Side-chain substitutions in a nanobody designed against KhpA

A helical surface that mixes oily and charged side chains poses a chemical problem for a binder. Covering the nonpolar groups releases water, but any charged or polar group covered along with them needs a new partner to replace the water it loses. The site considered here, on the bacterial RNA-binding protein KhpA, is such a surface, with leucines and other nonpolar residues lying among lysines, arginines and a glutamate. Everything said here about structures and binding outcomes comes from computational prediction rather than measurement.

The target sequence is: MSELVKLLVEELVTDKDAVKIDQTRSGEYEVIKIIVAEEDKGRIIGKNGKIAKSIRALARVSAIKQGKKVLVEIV

The starting binder, a nanobody, is: EVQLVESGGGLVQPGRSLTLSCAASGSTDRWNLMGWYRQAPGKQRELVAAIAFSVTLYADSVKGRFTISRDNAKNSIYLQMNSLRPEDTALYYCARDYDDDEGAYYWGQGTQVTVSS

Modelled complex:
């Protein structure tokens, strides 16, 4: 899960070295936190949240494949 | 509104190849998640492959045999299916995520792939 999300985020940001993906388990959920440089936050959210929504869709498809549930946060 | 039109299905012998195409009409951006799903008779619809930007995801059963690709200029995705097996027989659907967070997808009507000797 986190590797795919990281690859997608890295295509979008200007500071790839600041990208950090934290994955933790909370009950039956996998919680993925996306950390980017402050100047990149708007880029990965996108207009009207559309890019963030597609990142969440990718994580959800990957989670279903593994029989898991996922929450994605952009910090 | 988004409409998805699949093509390229057919009847082929095991070991042969097919290429599926899905043309999207309406607004689709390179970050939108698109993919191929399939449903065999009596089974649930299952993921085959998905793509967002250049990031791809495959079902384990098709890795190494199938390749998803996207042509943004034509607003289309493709599924190259090599080394086809009888168990690949299914109705193949193209899908694209909605712009909202409901986990909803636009779906095509499907194209039939039949692999039989």
């Amino acid at each position: 899960m986190s590797e795919l999300v990281k690859l997608l985020v890295e295509e979008l940001v200007t500071d790839k070295d600041a990208v950090k993906i934290d994955q933790t388990r909370s009950g039956e959920y996998e919680v993925i936190k996306i950390i980017v440089a402050e100047e990149d936050k708007g880029r990965i959210i996108g207009k009207n949240g559309k890019i963030a929504k597609s990142i969440r869709a990718l994580a959800r498809v990957s989670a279903i494949k593994q029989g898991k549930k996922v929450l994605v946060e952009i910090v | 509104e988004v409409q998805l039109v699949e093509s390229g299905g057919g009847l082929v012998q095991p070991g042969r190849s097919l290429t599926l195409s899905c043309a999207a009409s309406g607004s689709t951006d390179r970050w939108n998640l698109m993919g191929w799903y399939r449903q065999a008779p009596g089974k649930q619809r299952e993921l085959v492959a998905a793509i967002a930007f250049s990031v791809t995801l495959y079902a384990d059963s098709v890795k190494g045999r199938f390749t998803i690709s996207r042509d943004n200029a034509k607003n289309s995705i493709y599924l190259q299916m090599n080394s086809l097996r009888p168990e690949d027989t299914a109705l193949y659907y193209c899908a694209r995520d909605y712009d909202d967070d409901e986990g909803a997808y636009y779906w095509g009507q499907g194209t039939q792939v039949t692999v039989s000797s």

Residues are numbered sequentially along each chain, without an antibody numbering scheme. In the starting model, the binder's CDR2 loop lies against target Leu4, Leu7, Leu8 and Leu12, while CDR1 meets target Lys50, Ser54 and Ala57. Each variant makes one substitution in the reference, meaning the best design so far, and is compared with it.

We begin with Y105F, which removes the hydroxyl from binder Tyr105, a CDR3 residue that only grazes target Val61. The substitution is computed to be unfavorable. The variant has no reliably predicted binding position, so there are no new contacts to inspect, and the faint original contact does not explain the result.

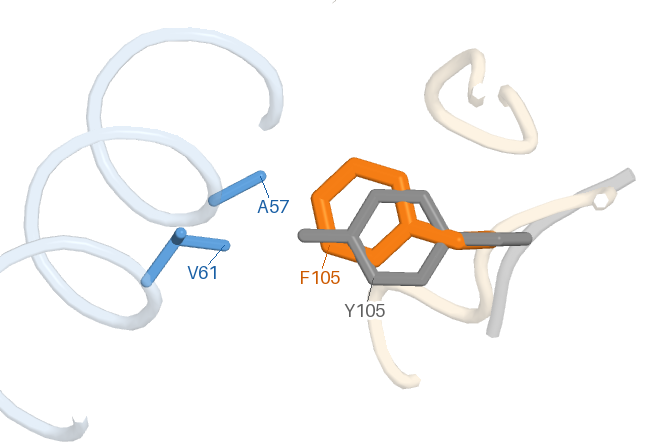
Y105F beside target Ala57 and Val61, with the old side chain in gray, the new one in orange and target residues in blue. Each close-up shows one of several predicted models, with close polar atoms joined by dashes; the description keeps to bonds found in a majority of the models.

D100W puts a large aromatic ring in place of binder Asp100, which sits in CDR3 just within reach of target Lys53. This too is computed to be unfavorable, and the placement of the binder becomes uncertain. Losing a negative charge near a basic surface could be responsible, as could the added bulk.

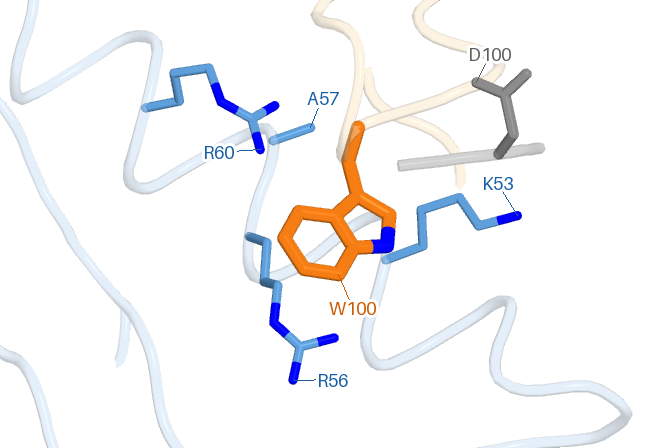
D100W, laid onto the reference pose, with target Lys53, Arg56, Ala57 and Arg60.

In CDR2, binder Thr56 makes marginal contact with target Leu4. T56I keeps its branched shape while making it nonpolar. The change is computed to be unfavorable, and no dependable complex emerges to show why. A nearby leucine is evidently no guarantee that a more hydrophobic side chain will help.

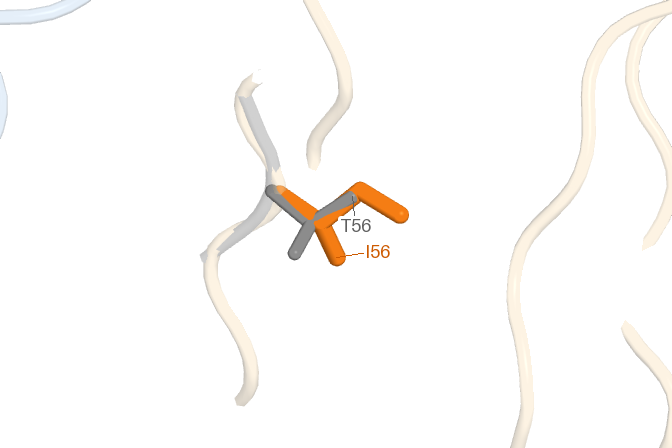
T56I, with no target residue close enough to be drawn.

W31Q exchanges a CDR1 tryptophan for a flexible, polar glutamine. Binder Trp31 rests against target Lys50 and has a backbone hydrogen bond with target Ser54. The computed effect is unfavorable, so the starting design remains the reference. The variant cannot be placed with confidence, perhaps because the broad ring helps seat the loop.

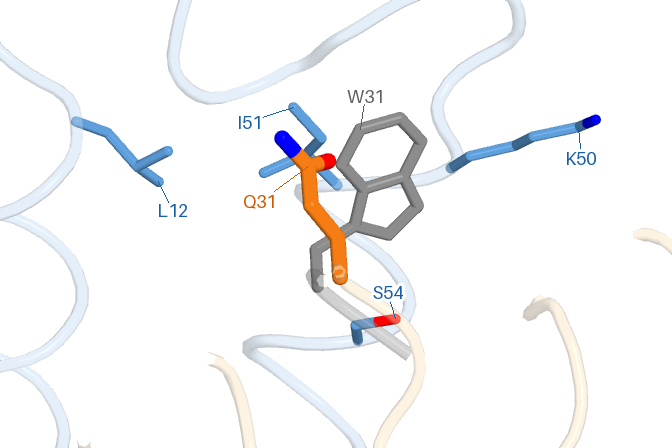
W31Q, laid onto the reference pose, with target Leu12, Lys50, Ile51 and Ser54.

Binder Phe53, in CDR2, lies against target Leu8 and Leu12, and F53L trades its ring for a smaller, branched hydrocarbon. The substitution is computed to be favorable, and this variant becomes the reference. Leu53 keeps both leucine contacts and also meets target Glu11. Nearby, binder Ala52 now reaches target Leu8, and binder Val55 reaches target Leu4. Target Lys50 meanwhile changes partners, from binder Trp31 to Asp99. The likely lesson is that a smaller side chain can stay hydrophobic while letting its neighbors settle closer to a helix.

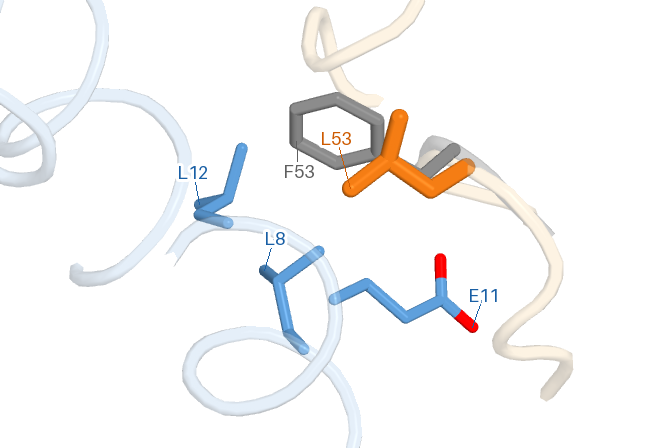
F53L with target Leu8, Glu11 and Leu12.

In the new reference, binder Trp31 leans on target Ile51, and W31P replaces it with proline. This is computed to be strongly unfavorable, with no trustworthy bound arrangement. Like glutamine, proline gives up the aromatic surface. It also restricts the backbone and removes its amide hydrogen, which may add to the cost.

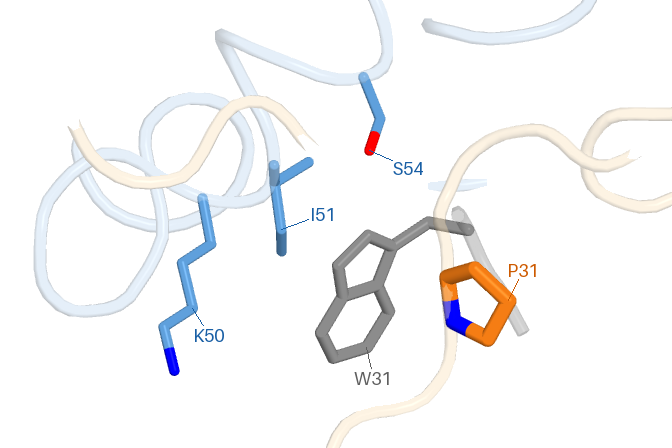
W31P, laid onto the reference pose, with target Lys50, Ile51 and Ser54.

Y105F now appears in the background containing Leu53, where binder Tyr105 brushes target Ala57 and Val61. Here it is computed to be strongly unfavorable, and again the binder's position is unresolved. Agreement across both backgrounds suggests that the hydroxyl matters, although the target contacts do not reveal how.

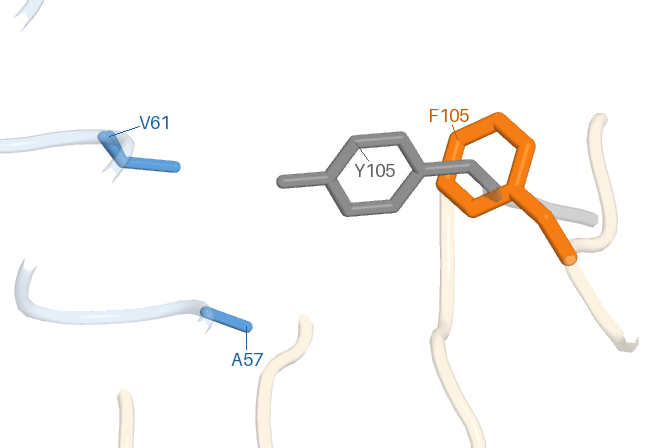
Y105F, laid onto the reference pose, with target Ala57 and Val61.

N32L swaps an amide for a nonpolar group at binder Asn32, a CDR1 residue in light contact with target Ser54. The variant is computed to be unfavorable. Leu32 touches that serine just as lightly, and binder Trp31 gains contact with target Lys50 and Ser54, but binder Asp97 loses its hydrogen bond to the serine. Leucine may be a poor neighbor for this cluster of polar groups.

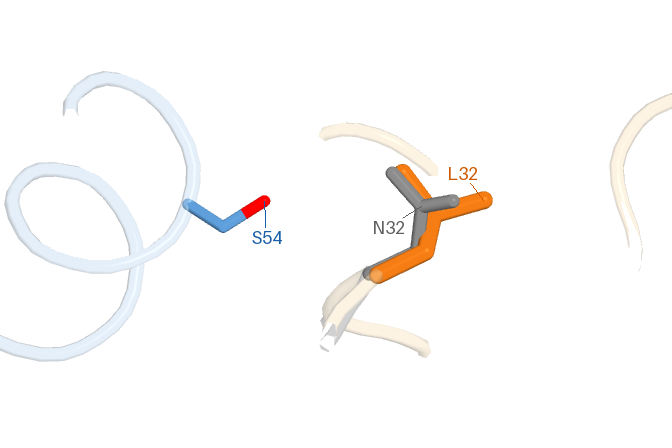
N32L with target Ser54.

N32S puts a shorter polar side chain in the same spot beside target Ser54. The change is computed to be roughly neutral and is not carried forward. Ser32 only skims the target serine. Binder Trp31 regains target Lys50, while binder Asp99 loses that lysine and its backbone hydrogen bond with target Lys53. The hydrogen bond from binder Asp97 disappears here as well, so its loss alone is unlikely to explain the leucine result.

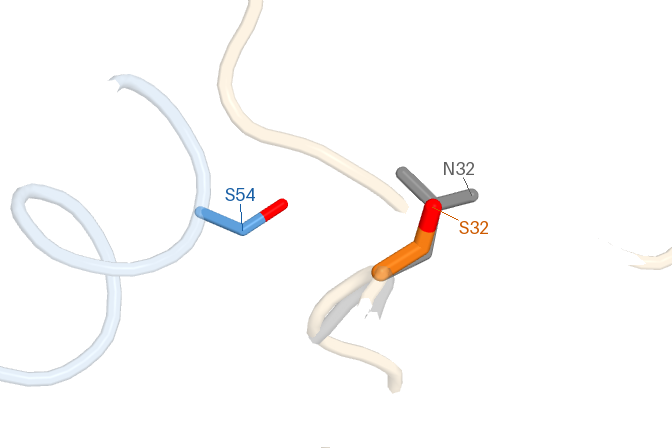
N32S with target Ser54.

Binder Gly103, in CDR3, has only a glancing contact with target Arg60. G103D gives it a carboxylate. The computed effect is about neutral, and the reference keeps glycine. Asp103 does form a salt bridge with the arginine, and binder Glu102 gains packing against it too. An ion pair can return little more than the cost of stripping water from its charges, which may be the case here.

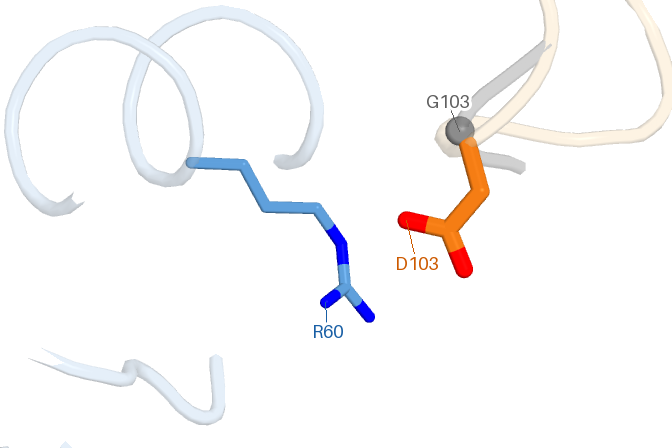
G103D with target Arg60.

Y98H places a smaller, more polar ring at binder Tyr98, a CDR3 residue with no consistent target contact. It is computed to be favorable, so His98 joins Leu53 in the reference. The histidine just reaches target Lys53, too faintly to account for the gain. An effect on the shape of the loop is possible.

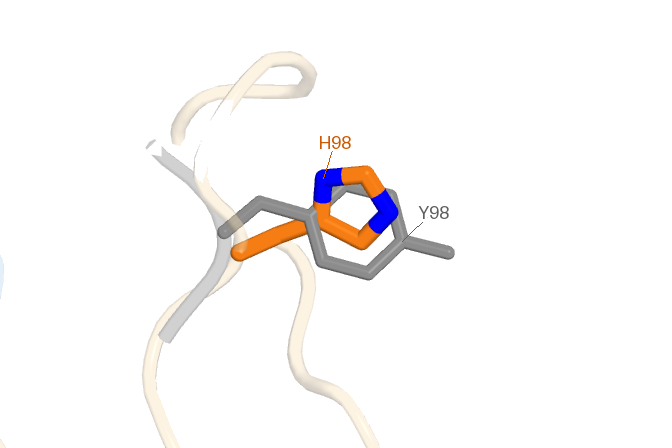
Y98H, with no target residue near enough to be drawn.

In this reference, binder Asn32 forms a hydrogen bond with target Ser54. N32E makes the side chain longer and negatively charged. The substitution is computed to be unfavorable. Glu32 keeps only slight contact with the serine, and binder Asp97 again loses its bond there. New backbone hydrogen bonds, from binder Trp31 to target Ser54 and from binder His98 to target Lys53, do not compensate. Taken together, leucine, serine and glutamate suggest that this position suits a small, uncharged polar residue.

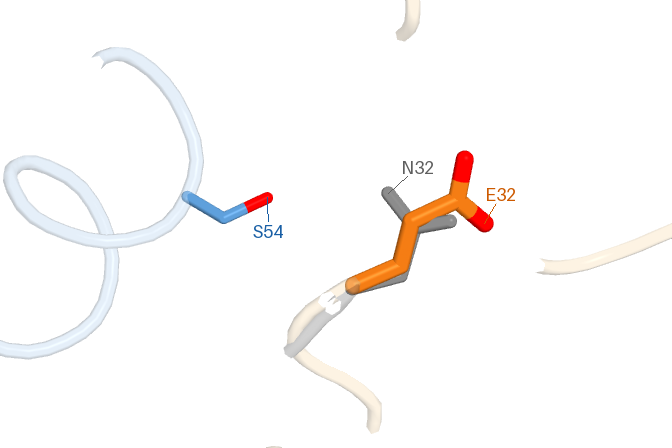
N32E with target Ser54.

The binder has its own Ser54, in CDR2, which holds target Glu11 through side-chain and backbone hydrogen bonds. S54D replaces it with aspartate. The result is computed to be strongly unfavorable, and no convincing complex is predicted. A serine hydroxyl can donate a hydrogen bond to glutamate, whereas aspartate normally cannot and would probably repel it.

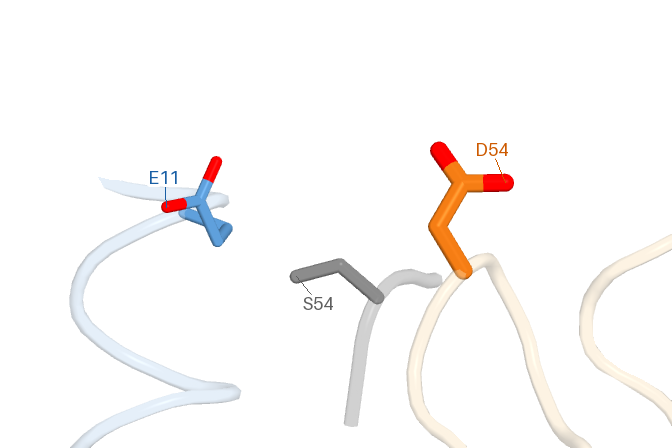
S54D with target Glu11.

L57Q introduces an amide at binder Leu57, a CDR2 residue nestled against target Leu4, Ser62 and Lys65. It is computed to be strongly unfavorable. Yet Gln57 keeps these partners and adds target Val61, while target Lys65 gains packing from binder Leu47 and a backbone hydrogen bond with binder Tyr58. Binder Asn32 does lose its bond to target Ser54. A plausible problem is that the amide is shielded from water without finding a polar partner on the target. More contacts need not mean a better chemical match.

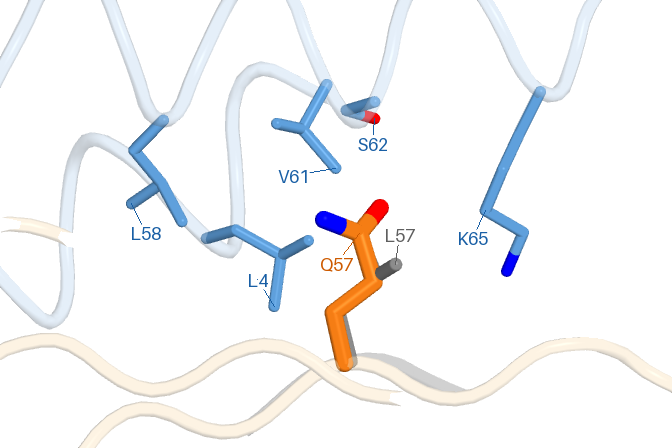
L57Q with target Leu4, Leu58, Val61, Ser62 and Lys65.

Binder Glu102, in CDR3, lies along target Lys53, Arg56 and Arg60 and forms salt bridges with both arginines. E102V makes it short and nonpolar. This variant is computed to be strongly unfavorable, and its binding position is left in doubt. Valine has neither the reach nor the charge of glutamate, and so probably leaves this basic patch without its main partner.

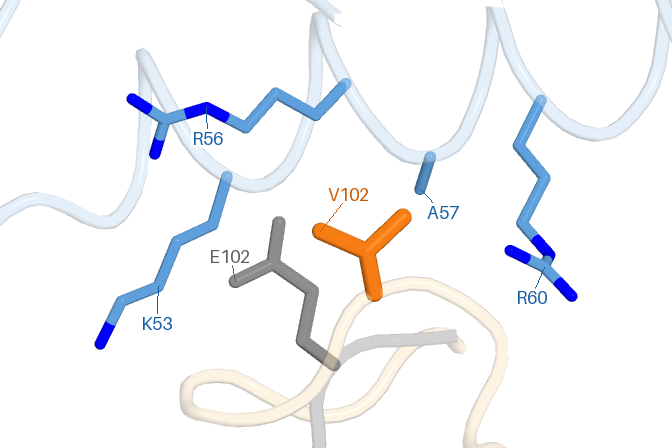
E102V with target Lys53, Arg56, Ala57 and Arg60.

L33Y enlarges binder Leu33, which extends from CDR1 onto target Ala57, Leu58 and Val61. The computed outcome is strongly unfavorable. No reliable model of the complex results, but a reasonable inference is that this compact nonpolar patch cannot accommodate a long, rigid ring with a polar tip.

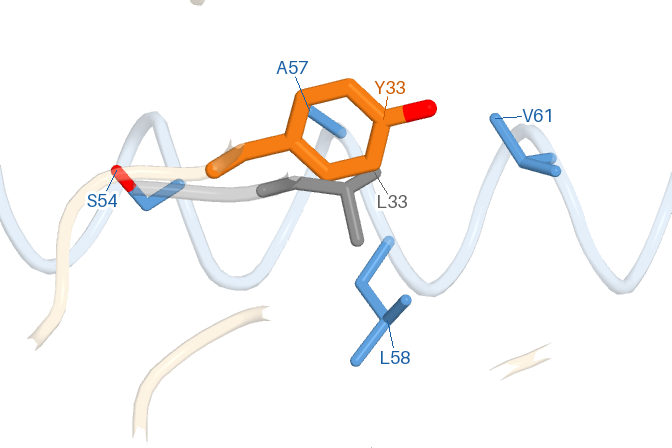
L33Y with target Ser54, Ala57, Leu58 and Val61.

G103Y adds an aromatic side chain at binder Gly103, which still scarcely reaches target Arg60. The substitution is computed to be favorable and enters the reference. Tyr103 lies against the arginine, although binder Asp97 loses contact with target Ala57 and binder Glu102 loses its salt bridge with target Arg56. Aromatic rings pair well with arginine's flat, charged end and its hydrocarbon stem. Since aspartate was neutral here in an earlier reference, a broad surface may matter more at this position than an opposite charge.

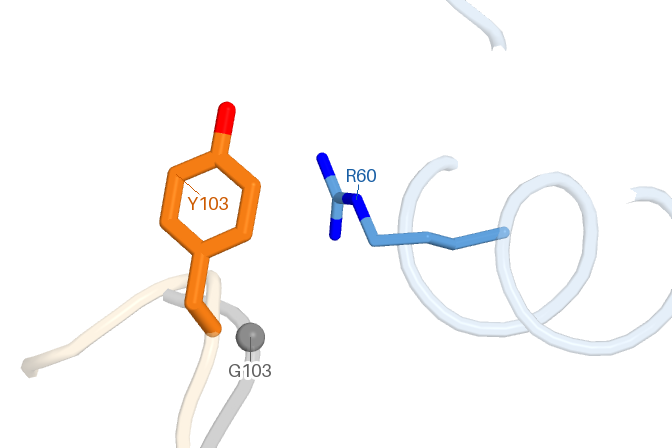
G103Y with target Arg60.

L33N puts a polar side chain of similar size in place of binder Leu33, which still covers target Ala57, Leu58 and Val61. It is computed to be strongly unfavorable. Asn33 hydrogen bonds to the backbone of target Ser54 and Leu58 and stays against Ala57 and Leu58, but lets go of Val61. Elsewhere, binder Asp29 and Asp99 engage target Lys50, and binder Leu57 reaches target Val61, while binder Asn32 loses its bond to target Ser54 and binder Ala52 parts from target Leu8. Read alongside tyrosine, this suggests that position 33 needs both moderate size and nonpolar character.

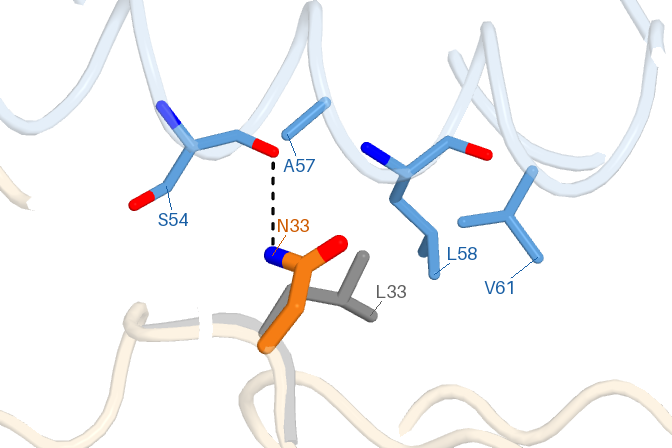
L33N with target Ser54, Ala57, Leu58 and Val61.

The best design overall carries F53L, Y98H and G103Y. Together they are computed to be strongly favorable relative to the start, and the interface is predicted with moderate confidence.

Its sequence is: EVQLVESGGGLVQPGRSLTLSCAASGSTDRWNLMGWYRQAPGKQRELVAAIALSVTLYADSVKGRFTISRDNAKNSIYLQMNSLRPEDTALYYCARDHDDDEYAYYWGQGTQVTVSS

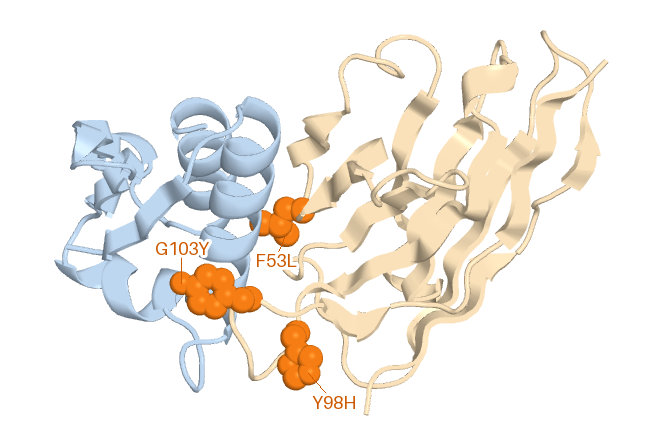
The whole final complex, with the target in pale blue, the binder in pale orange and the side chains that differ from the start as orange spheres.

For this face of KhpA, the predictions favor medium-sized aliphatic side chains over the nonpolar patches. Binder Leu33 covers target Ala57, Leu58 and Val61, while binder Leu53, Val55 and Leu57 cover the leucines from target Leu4 to Leu12. Small, uncharged polar residues suit the hydrogen-bonding positions, with binder Ser54 facing target Glu11 and binder Asn32 facing target Ser54. At target Arg60, the preferred pairing is a glutamate at binder position 102 and an aromatic ring at 103. The predictions also favor keeping binder Trp31, along with Thr56, His98, Asp100 and Tyr105, whose light contacts leave their roles unexplained. They weigh against polar side chains at binder positions 33 and 57, a large ring at 33, negative charge at 32 or 54, and a short nonpolar residue at 102.